Student: The target is a death domain-containing protein from octopus: MAQVECSKLNEELLEKVSKKIGNRWQQIGRELELKQAQLEVFKKDFPNDHIKHAHLMLLKWFTTCDPAKRTLKTLRDALEDAECTEAVACLPSEAK

The starting binder is a nanobody: QVQLQESGGGLVQPGGSLRLSCAASGFIESINDQRWYRQAPGEEREFVAFIFIPFNVTNYADSVKGRFTISRDNGKNTLYLQMNSLKPEDTAVYFCVAEDRDGEQSWGQGTQVTVSS

This is the structural model for those sequences.
């Protein structure tokens, strides 16, 4: 969904971030508190497509997490814990 | 909690089209995403198509890309699979699946699609 300027944490940002997390997407998903079974579904459904895995994982988190945790800080912390410095660099300046 | 009922299956000639429907009832507010899977006799269940409801983000198995379209009427809580250019290898029982925010899945009982050779 296109947004004029509602929130810096949005689908467009998640798509950008997904391109930078590579094969660490399962680790990040677990740190964002997704269940391993949910991650395995994406892995089975889209073999060998890590960008798709990461994007769907982030969207699943974004659409299902506690609204209080749906924040740039939560995303930044998970990316930093997984040592995804390139993905962290994608985040808006206030998250840095 | 969520009940799913598929419909729209049937017998069709190669090159034909069918539209499958999957009506959801029960605790439908919990549904976050839905999928279509299919299973031919003696085969493992195969992913077909996927939709995230909040953003209407769709994805497809390579074998059906360009021929099948997943969509959802949120007002009717009904999932669709438009199947065009059907081939004999599309013959299977098609299952609708809903997943909630906690990752719990509900499955329909399936609808048979037969593409005559």
């Amino acid at each position: 969904m296109a947004q004029v300027e509602c929130s810096k944490l949005n689908e467009e940002l998640l798509e950008k971030v997904s391109k930078k997390i590579g094969n660490r997407w399962q680790q990040i998903g677990r740190e964002l508190e997704l269940k391993q079974a949910q991650l395995e579904v994406f892995k089975k459904d889209f073999p060998n497509d890590h960008i798709k895995h990461a994007h769907l994982m982030l969207l699943k988190w974004f659409t299902t997490c506690d609204p209080a945790k749906r924040t740039l800080k939560t995303l930044r912390d998970a990316l930093e814990d997984a040592e995804c410095t390139e993905a962290v660099a994608c985040l808006p300046s206030e998250a840095k | 909690q969520v009940q799913l009922q598929e419909s729209g299956g049937g017998l069709v000639q190669p090159g034909g089209s069918l539209r499958l429907s999957c009506a959801a009832s029960g605790f439908i507010e919990s549904i976050n995403d839905q999928r279509w899977y299919r299973q031919a006799p003696g085969e493992e269940r195969e992913f077909v198509a996927f939709i995230f409801i909040p953003f209407n983000v769709t994805n497809y198995a390579d074998s059906v890309k360009g021929r099948f379209t997943i969509s959802r009427d949120n007002g009717k809580n009904t999932l669709y699979l438009q199947m065009n250019s059907l081939k004999p290898e599309d013959t299977a029982v098609y299952f609708c699946v809903a997943e909630d925010r906690d990752g719990e899945q509900s499955w329909g009982q399936g609808t048979q699609v037969t593409v005559s050779s």

Where do they meet?

Tutor: On a mostly helical face, where the target's Val41, Phe42, Phe46, Leu56 and Leu59 lie among charged residues such as Lys35, Asp45, Lys52 and Lys60. All structures and binding effects here are computed predictions, not measurements. Numbering is sequential along each chain, not by an antibody scheme. Each mutant alters the template, the best nanobody so far.

Student: What do Asn32Gly and Arg35Tyr, both in CDR1, do to target engagement?

Tutor: Probably much weaker engagement. In the template, Asn32 hydrogen-bonds to target Thr63 and Arg35 forms a salt bridge with target Asp45. The mutant cannot be placed reliably on the target, and either substitution could be responsible.

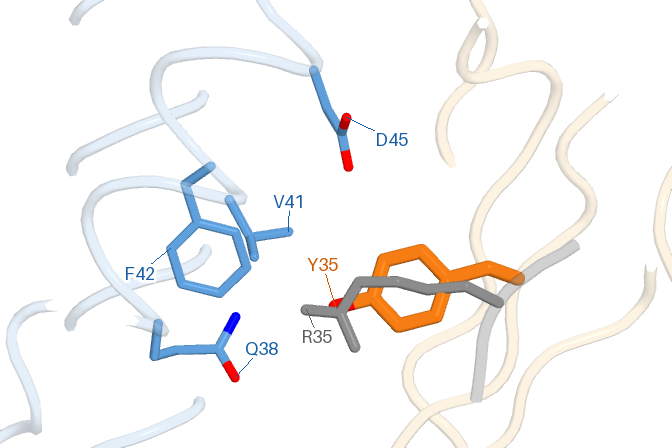
Arg35Tyr near target Val41 and Asp45, with the old side chain gray, the new one orange and target residues blue. Each close-up shows one of several predicted models, with close polar atoms joined by dashes; the discussion ignores those that don't recur across predictions.

Student: True or false: Asn32Asp with Phe50Val changes binding very little.

Tutor: False; predicted binding improves, and this becomes the template. Asp32 loses the hydrogen bond to target Thr63 but stays against Thr64, while Val50 in CDR2 only grazes target Leu56, where phenylalanine rested. An acid may suit the nearby target Lys60, but neither substitution can be credited separately.

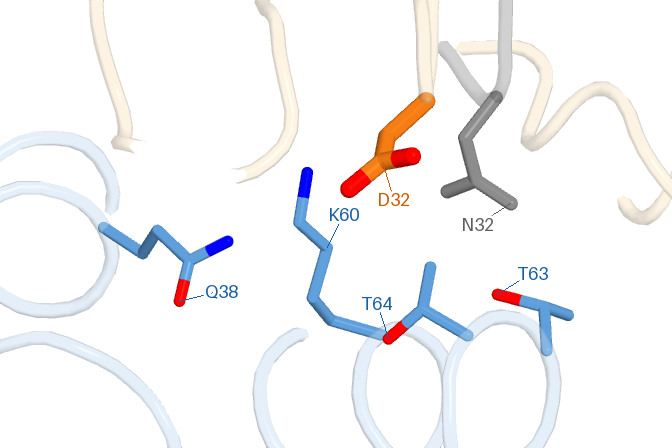
Asn32Asp near target Lys60, Thr63 and Thr64.

Student: How do Arg35Asn and Arg101Tyr affect complex formation?

Tutor: It is predicted to be disfavoured. Tyr101 in CDR3 keeps the backbone hydrogen bond to target Gln38, but short, neutral Asn35 makes no lasting contact. The lost salt bridge to target Asp45 is the likelier cause.

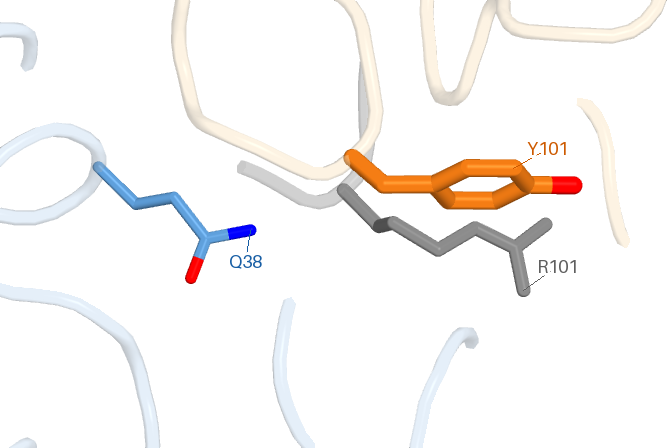
Arg101Tyr beside target Gln38.

Student: What follows from Asp32Leu with Asp102Trp?

Tutor: Probably weaker engagement. Leu32 still lies against target Thr64, but Trp102 gives up the salt bridge to target Lys35 without finding another partner. The binder's Arg35 also loses target Asp45, so the cost may extend beyond the substituted positions.

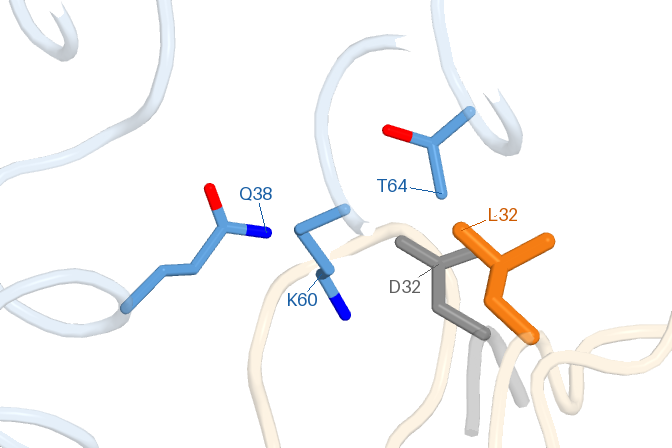
Asp32Leu near target Lys60 and Thr64.

Student: Is it true that Phe55Leu, in CDR2, makes little difference?

Tutor: True, as predicted on this template. Phenylalanine touches target Gln3, Val4, Thr63 and Arg70, whereas leucine settles against Phe62 and Thr63. One set of contacts seems to stand in for the other.

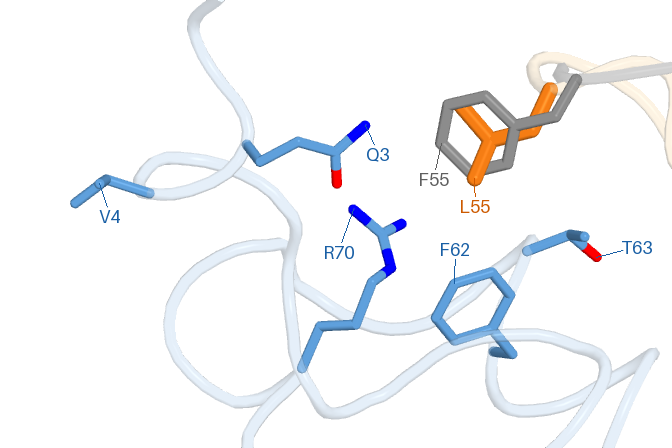
Phe55Leu among target Val4, Phe62, Thr63 and Arg70.

Student: What does Asp102Glu do to complex formation?

Tutor: It is predicted to leave it about the same. Glutamate is one carbon longer but carries the same charge, and the salt bridge to target Lys35 survives.

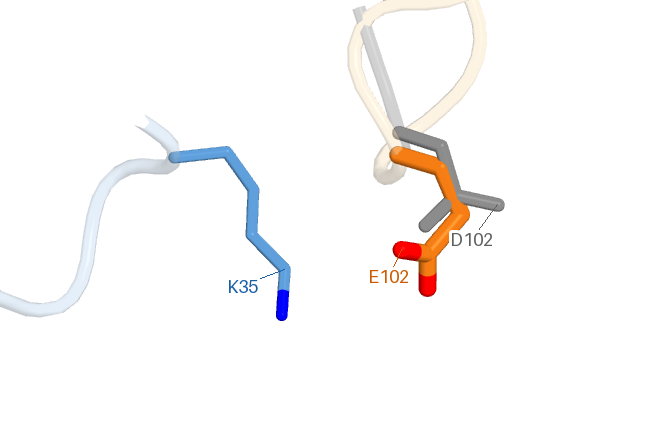
Asp102Glu beside target Lys35.

Student: And engagement with Asp102Thr?

Tutor: Probably no real change. Threonine only brushes target Lys35, so that salt bridge appears dispensable. Its loss alone is therefore unlikely to explain the Asp32Leu, Asp102Trp result.

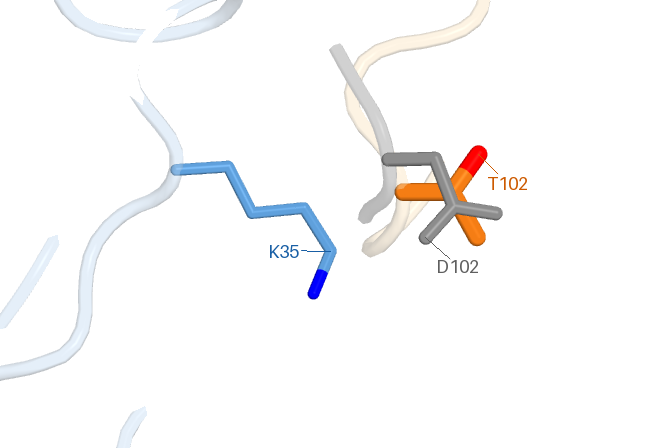
Asp102Thr beside target Lys35.

Student: True or false: Asn59Leu with Gln105Leu leaves binding much as it is.

Tutor: False; modelled binding improves, and both enter the template. The binder's Asn59, in CDR2, hydrogen-bonds to target Lys52 and touches Leu56; leucine instead nestles among target Phe46, Lys52, His55, Leu56 and Leu59. In CDR3, Leu105 rests on target Val41, which glutamine hardly reaches. Both plausibly bury nonpolar surface, and the binder's Asp62 also gains a salt bridge to target Lys52.

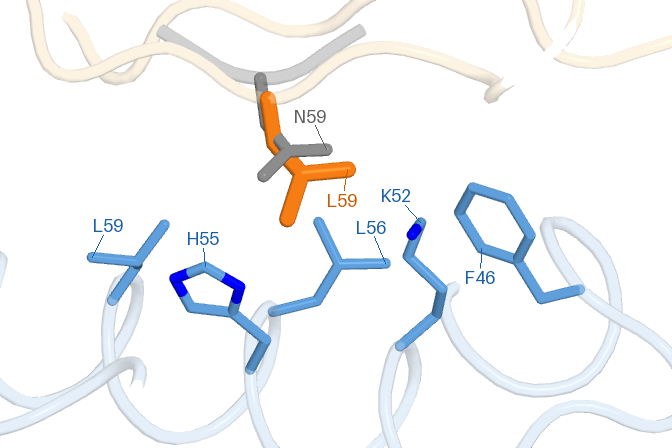
Asn59Leu among target Phe46, Lys52, His55, Leu56 and Leu59.

Student: How does the complex fare with Phe55Leu plus the reversion Leu59Asn?

Tutor: It is predicted to form about as readily, so the template stays. Leu55 exchanges target Arg70 for Phe62. Asn59 regains its hydrogen bond to target Lys52 but leaves Phe46 and His55, and the binder's Asp32 and Asp62 lose salt bridges. The substitutions may each matter little, or they may cancel.

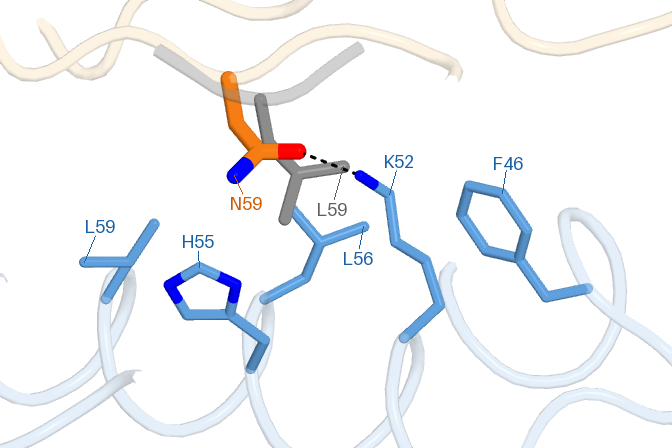
Leu59Asn among target Phe46, Lys52, His55, Leu56 and Leu59.

Student: What is the consequence of Phe52Ile, in CDR2?

Tutor: Probably much weaker engagement. The ring spans target Leu56, Leu59, Lys60 and Thr63, while isoleucine reaches only the leucines. The binder's Asp32 and Val57 lose contacts too. Being hydrophobic seems insufficient here without the ring's breadth.

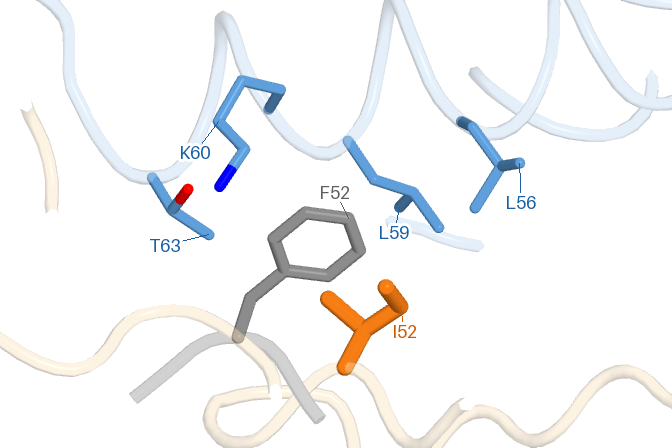
Phe52Ile against target Leu56, Leu59, Lys60 and Thr63.

Student: True or false: Arg35Tyr alone has little effect.

Tutor: False; predicted binding deteriorates sharply, and no dependable bound arrangement emerges. Arginine lies along target Val41 and pairs with Asp45, a charge pairing tyrosine cannot make. This substitution could by itself account for the earlier result with Asn32Gly.

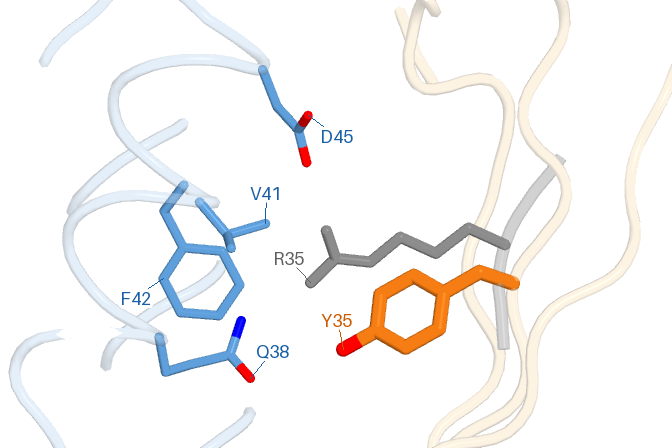
Arg35Tyr near target Gln38, Val41, Phe42 and Asp45.

Student: What about complex formation with Phe52Met and Phe55Ser?

Tutor: It is predicted to be strongly disfavoured. Met52 keeps target Leu59, Lys60 and Thr63 but misses Leu56. Small, polar Ser55 loses target Arg70 and scarcely meets Thr63. Both thin the nonpolar contact of CDR2, and their shares cannot be separated.

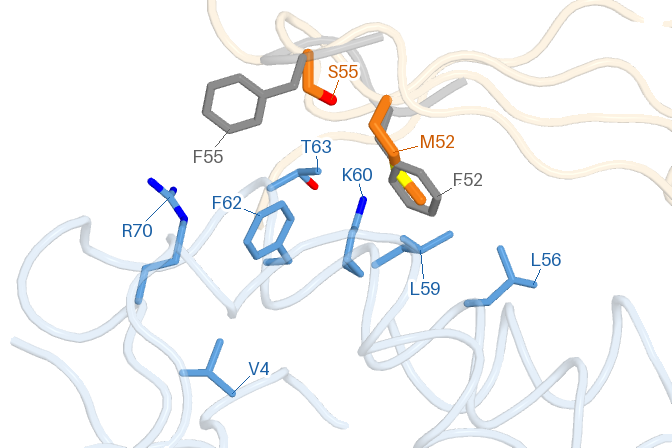
Phe52Met and Phe55Ser near target Leu56, Leu59, Lys60, Thr63 and Arg70.

Student: How does engagement respond to Asp32Thr with Phe52Ile?

Tutor: It probably weakens. Thr32 replaces the salt bridge to target Lys60 with a hydrogen bond and leaves Thr64. Ile52 now reaches target Lys60 and Thr63 but misses Leu56. The drop is milder than with Phe52Ile alone, so Thr32 may cushion it, yet isoleucine again covers less than the ring.

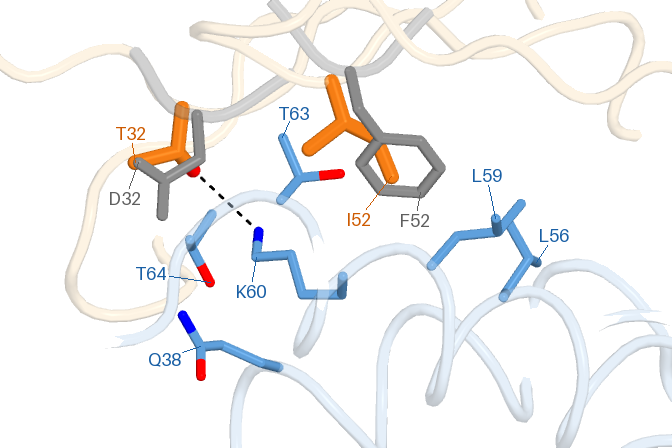
Phe52Ile and Asp32Thr near target Leu56, Lys60, Thr63 and Thr64.

Student: True or false: Asp33Tyr with Arg35Met hardly alters binding.

Tutor: False; computed binding falls steeply, with no trustworthy placement on the target. These neutral side chains remove the CDR1 salt bridges from Asp33 to target Lys60 and from Arg35 to target Asp45, which may together fix the loop's position.

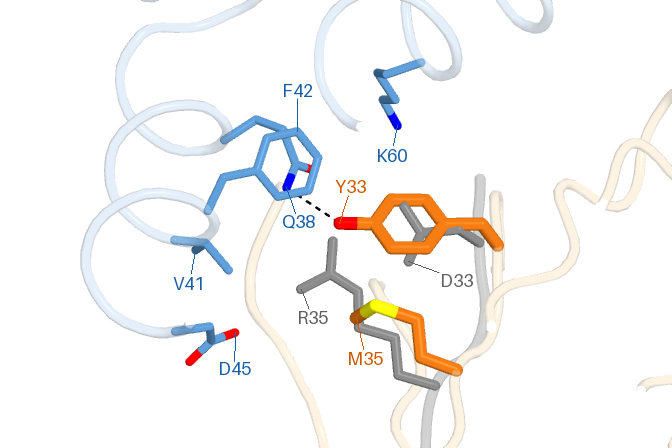
Asp33Tyr and Arg35Met near target Val41, Asp45 and Lys60.

Student: What does Asp33Trp mean for the complex?

Tutor: Its formation is predicted to be strongly disfavoured. Tryptophan touches target Phe42, Leu56, Leu59 and Lys60, but the salt bridge is gone. The binder's Phe52 also loses target Leu56, and its Tyr37 no longer leans on target Asp45. The bulky ring seems to disturb its neighbours, so extra contact need not help.

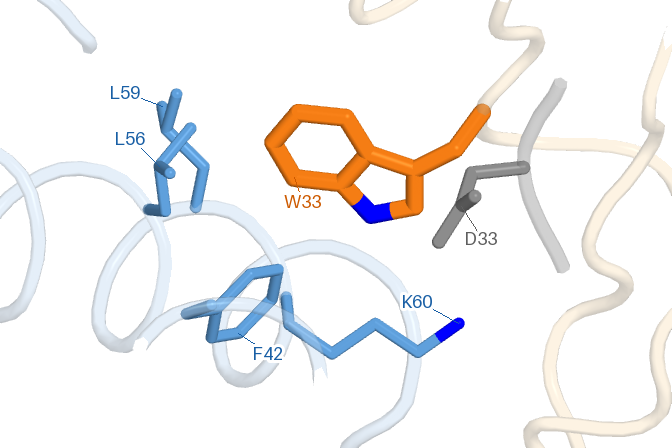
Asp33Trp among target Phe42, Leu56, Leu59 and Lys60.

Student: What is expected of Asp33Asn with Phe55Leu?

Tutor: Probably weaker engagement. Leu55 again trades target Arg70 for Phe62. Asn33 is about the size of aspartate but uncharged, and it only skims target Lys60, which points to the missing charge as the cost.

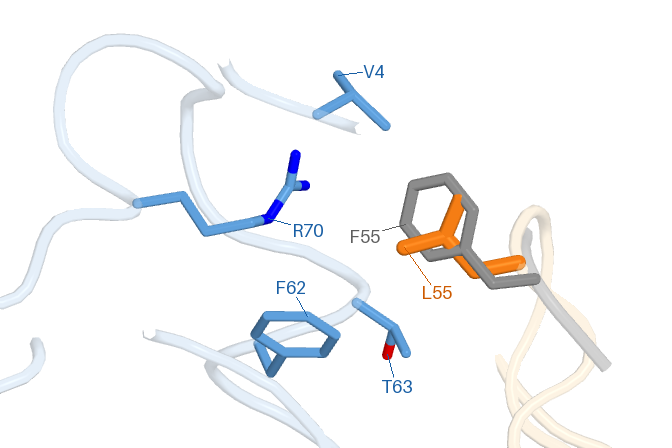
Phe55Leu near target Phe62, Thr63 and Arg70.

Student: True or false: Phe55Leu alone changes little on the current template.

Tutor: False; predicted binding improves, and the template takes Leu55. It keeps target Thr63 and swaps Arg70 for the more hydrophobic Phe62, while the binder's Arg35 sits closer against target Asp45. The contacts do not clearly explain why this substitution is neutral on the earlier template. The gain does suggest that Asn33, and the return to Asn59, are each a drag when paired with it.

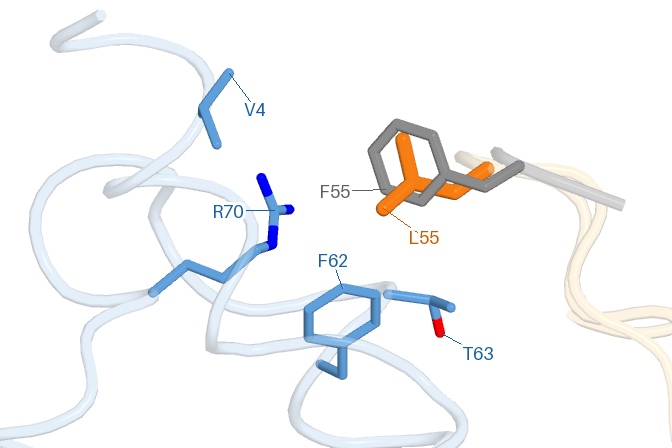
Phe55Leu near target Val4, Phe62, Thr63 and Arg70.

Student: How do Asp33Glu and Gly103Thr bear on complex formation?

Tutor: They are predicted to leave it essentially unaffected, so neither is kept. Glu33 preserves the salt bridge to target Lys60. Thr103 in CDR3 rests against target Ala37 and Gln38, which glycine only grazes, but the binder's Leu105 leaves target Val41 and its Arg101 loses the hydrogen bond to target Gln38. Gains and losses may balance.

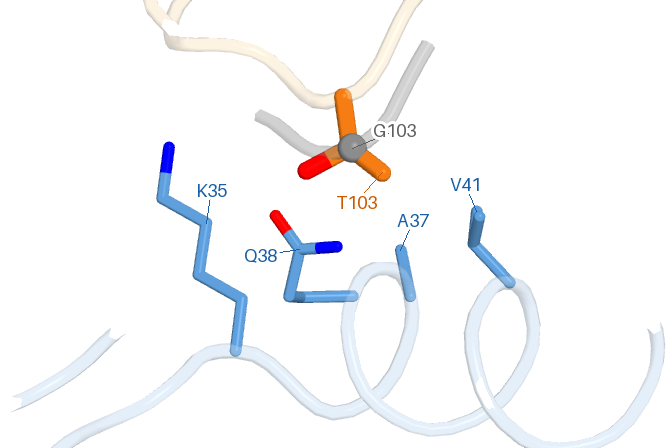
Gly103Thr near target Ala37, Gln38 and Val41.

Student: And the consequence of Arg35Asn with Val57Tyr?

Tutor: Probably much weaker engagement, with no credible bound structure. The salt bridge to target Asp45 is removed again. Tyrosine may also crowd the spot where Val57, in CDR2, meets target Glu11, Leu59 and Thr63, though this pair cannot establish that.

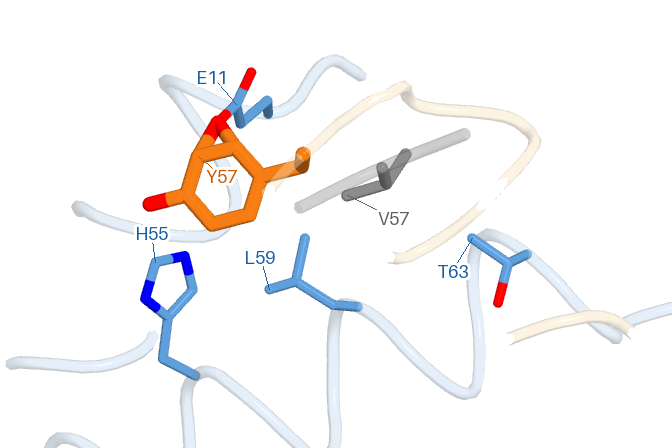
Val57Tyr near target Glu11, His55, Leu59 and Thr63.

Student: Which design comes out best overall?

Tutor: The one carrying Asn32Asp, Phe50Val, Phe55Leu, Asn59Leu and Gln105Leu. It is predicted to bind far better than the starting nanobody, with a confidently modelled interface.

Its sequence is: QVQLQESGGGLVQPGGSLRLSCAASGFIESIDDQRWYRQAPGEEREFVAVIFIPLNVTLYADSVKGRFTISRDNGKNTLYLQMNSLKPEDTAVYFCVAEDRDGELSWGQGTQVTVSS

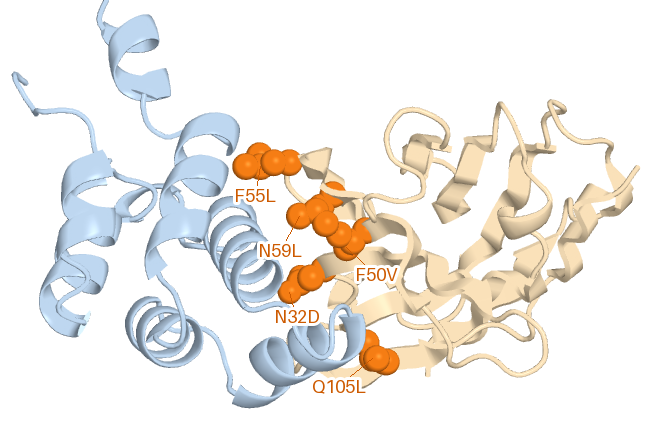
The final complex, with the target pale blue, the binder pale orange and side chains that differ from the start as orange spheres.

Student: So what does this target want from a binder?

Tutor: The predictions favour matched charges beside a well-fitted hydrophobic patch. In CDR1, keep Arg35 facing target Asp45 and an acid at 33 facing target Lys60, which the binder's Asp32 and Glu99 also pair with. Aspartate serves at 33, and glutamate appears tolerated.

In CDR2, they favour Phe52 across target Leu56, Leu59, Lys60 and Thr63, with leucine at 55 against target Phe62 and leucine at 59 against target Phe46 and His55. Leu105 on target Val41 suits the same pattern, although its contribution is never isolated. Binder position 102 is forgiving, accepting aspartate, glutamate or threonine.

Avoid neutral or bulky aromatic replacements at binder positions 33 and 35, and avoid trading the ring at 52 for an aliphatic side chain. Every mutant that does so is predicted to bind worse, even when it adds contacts.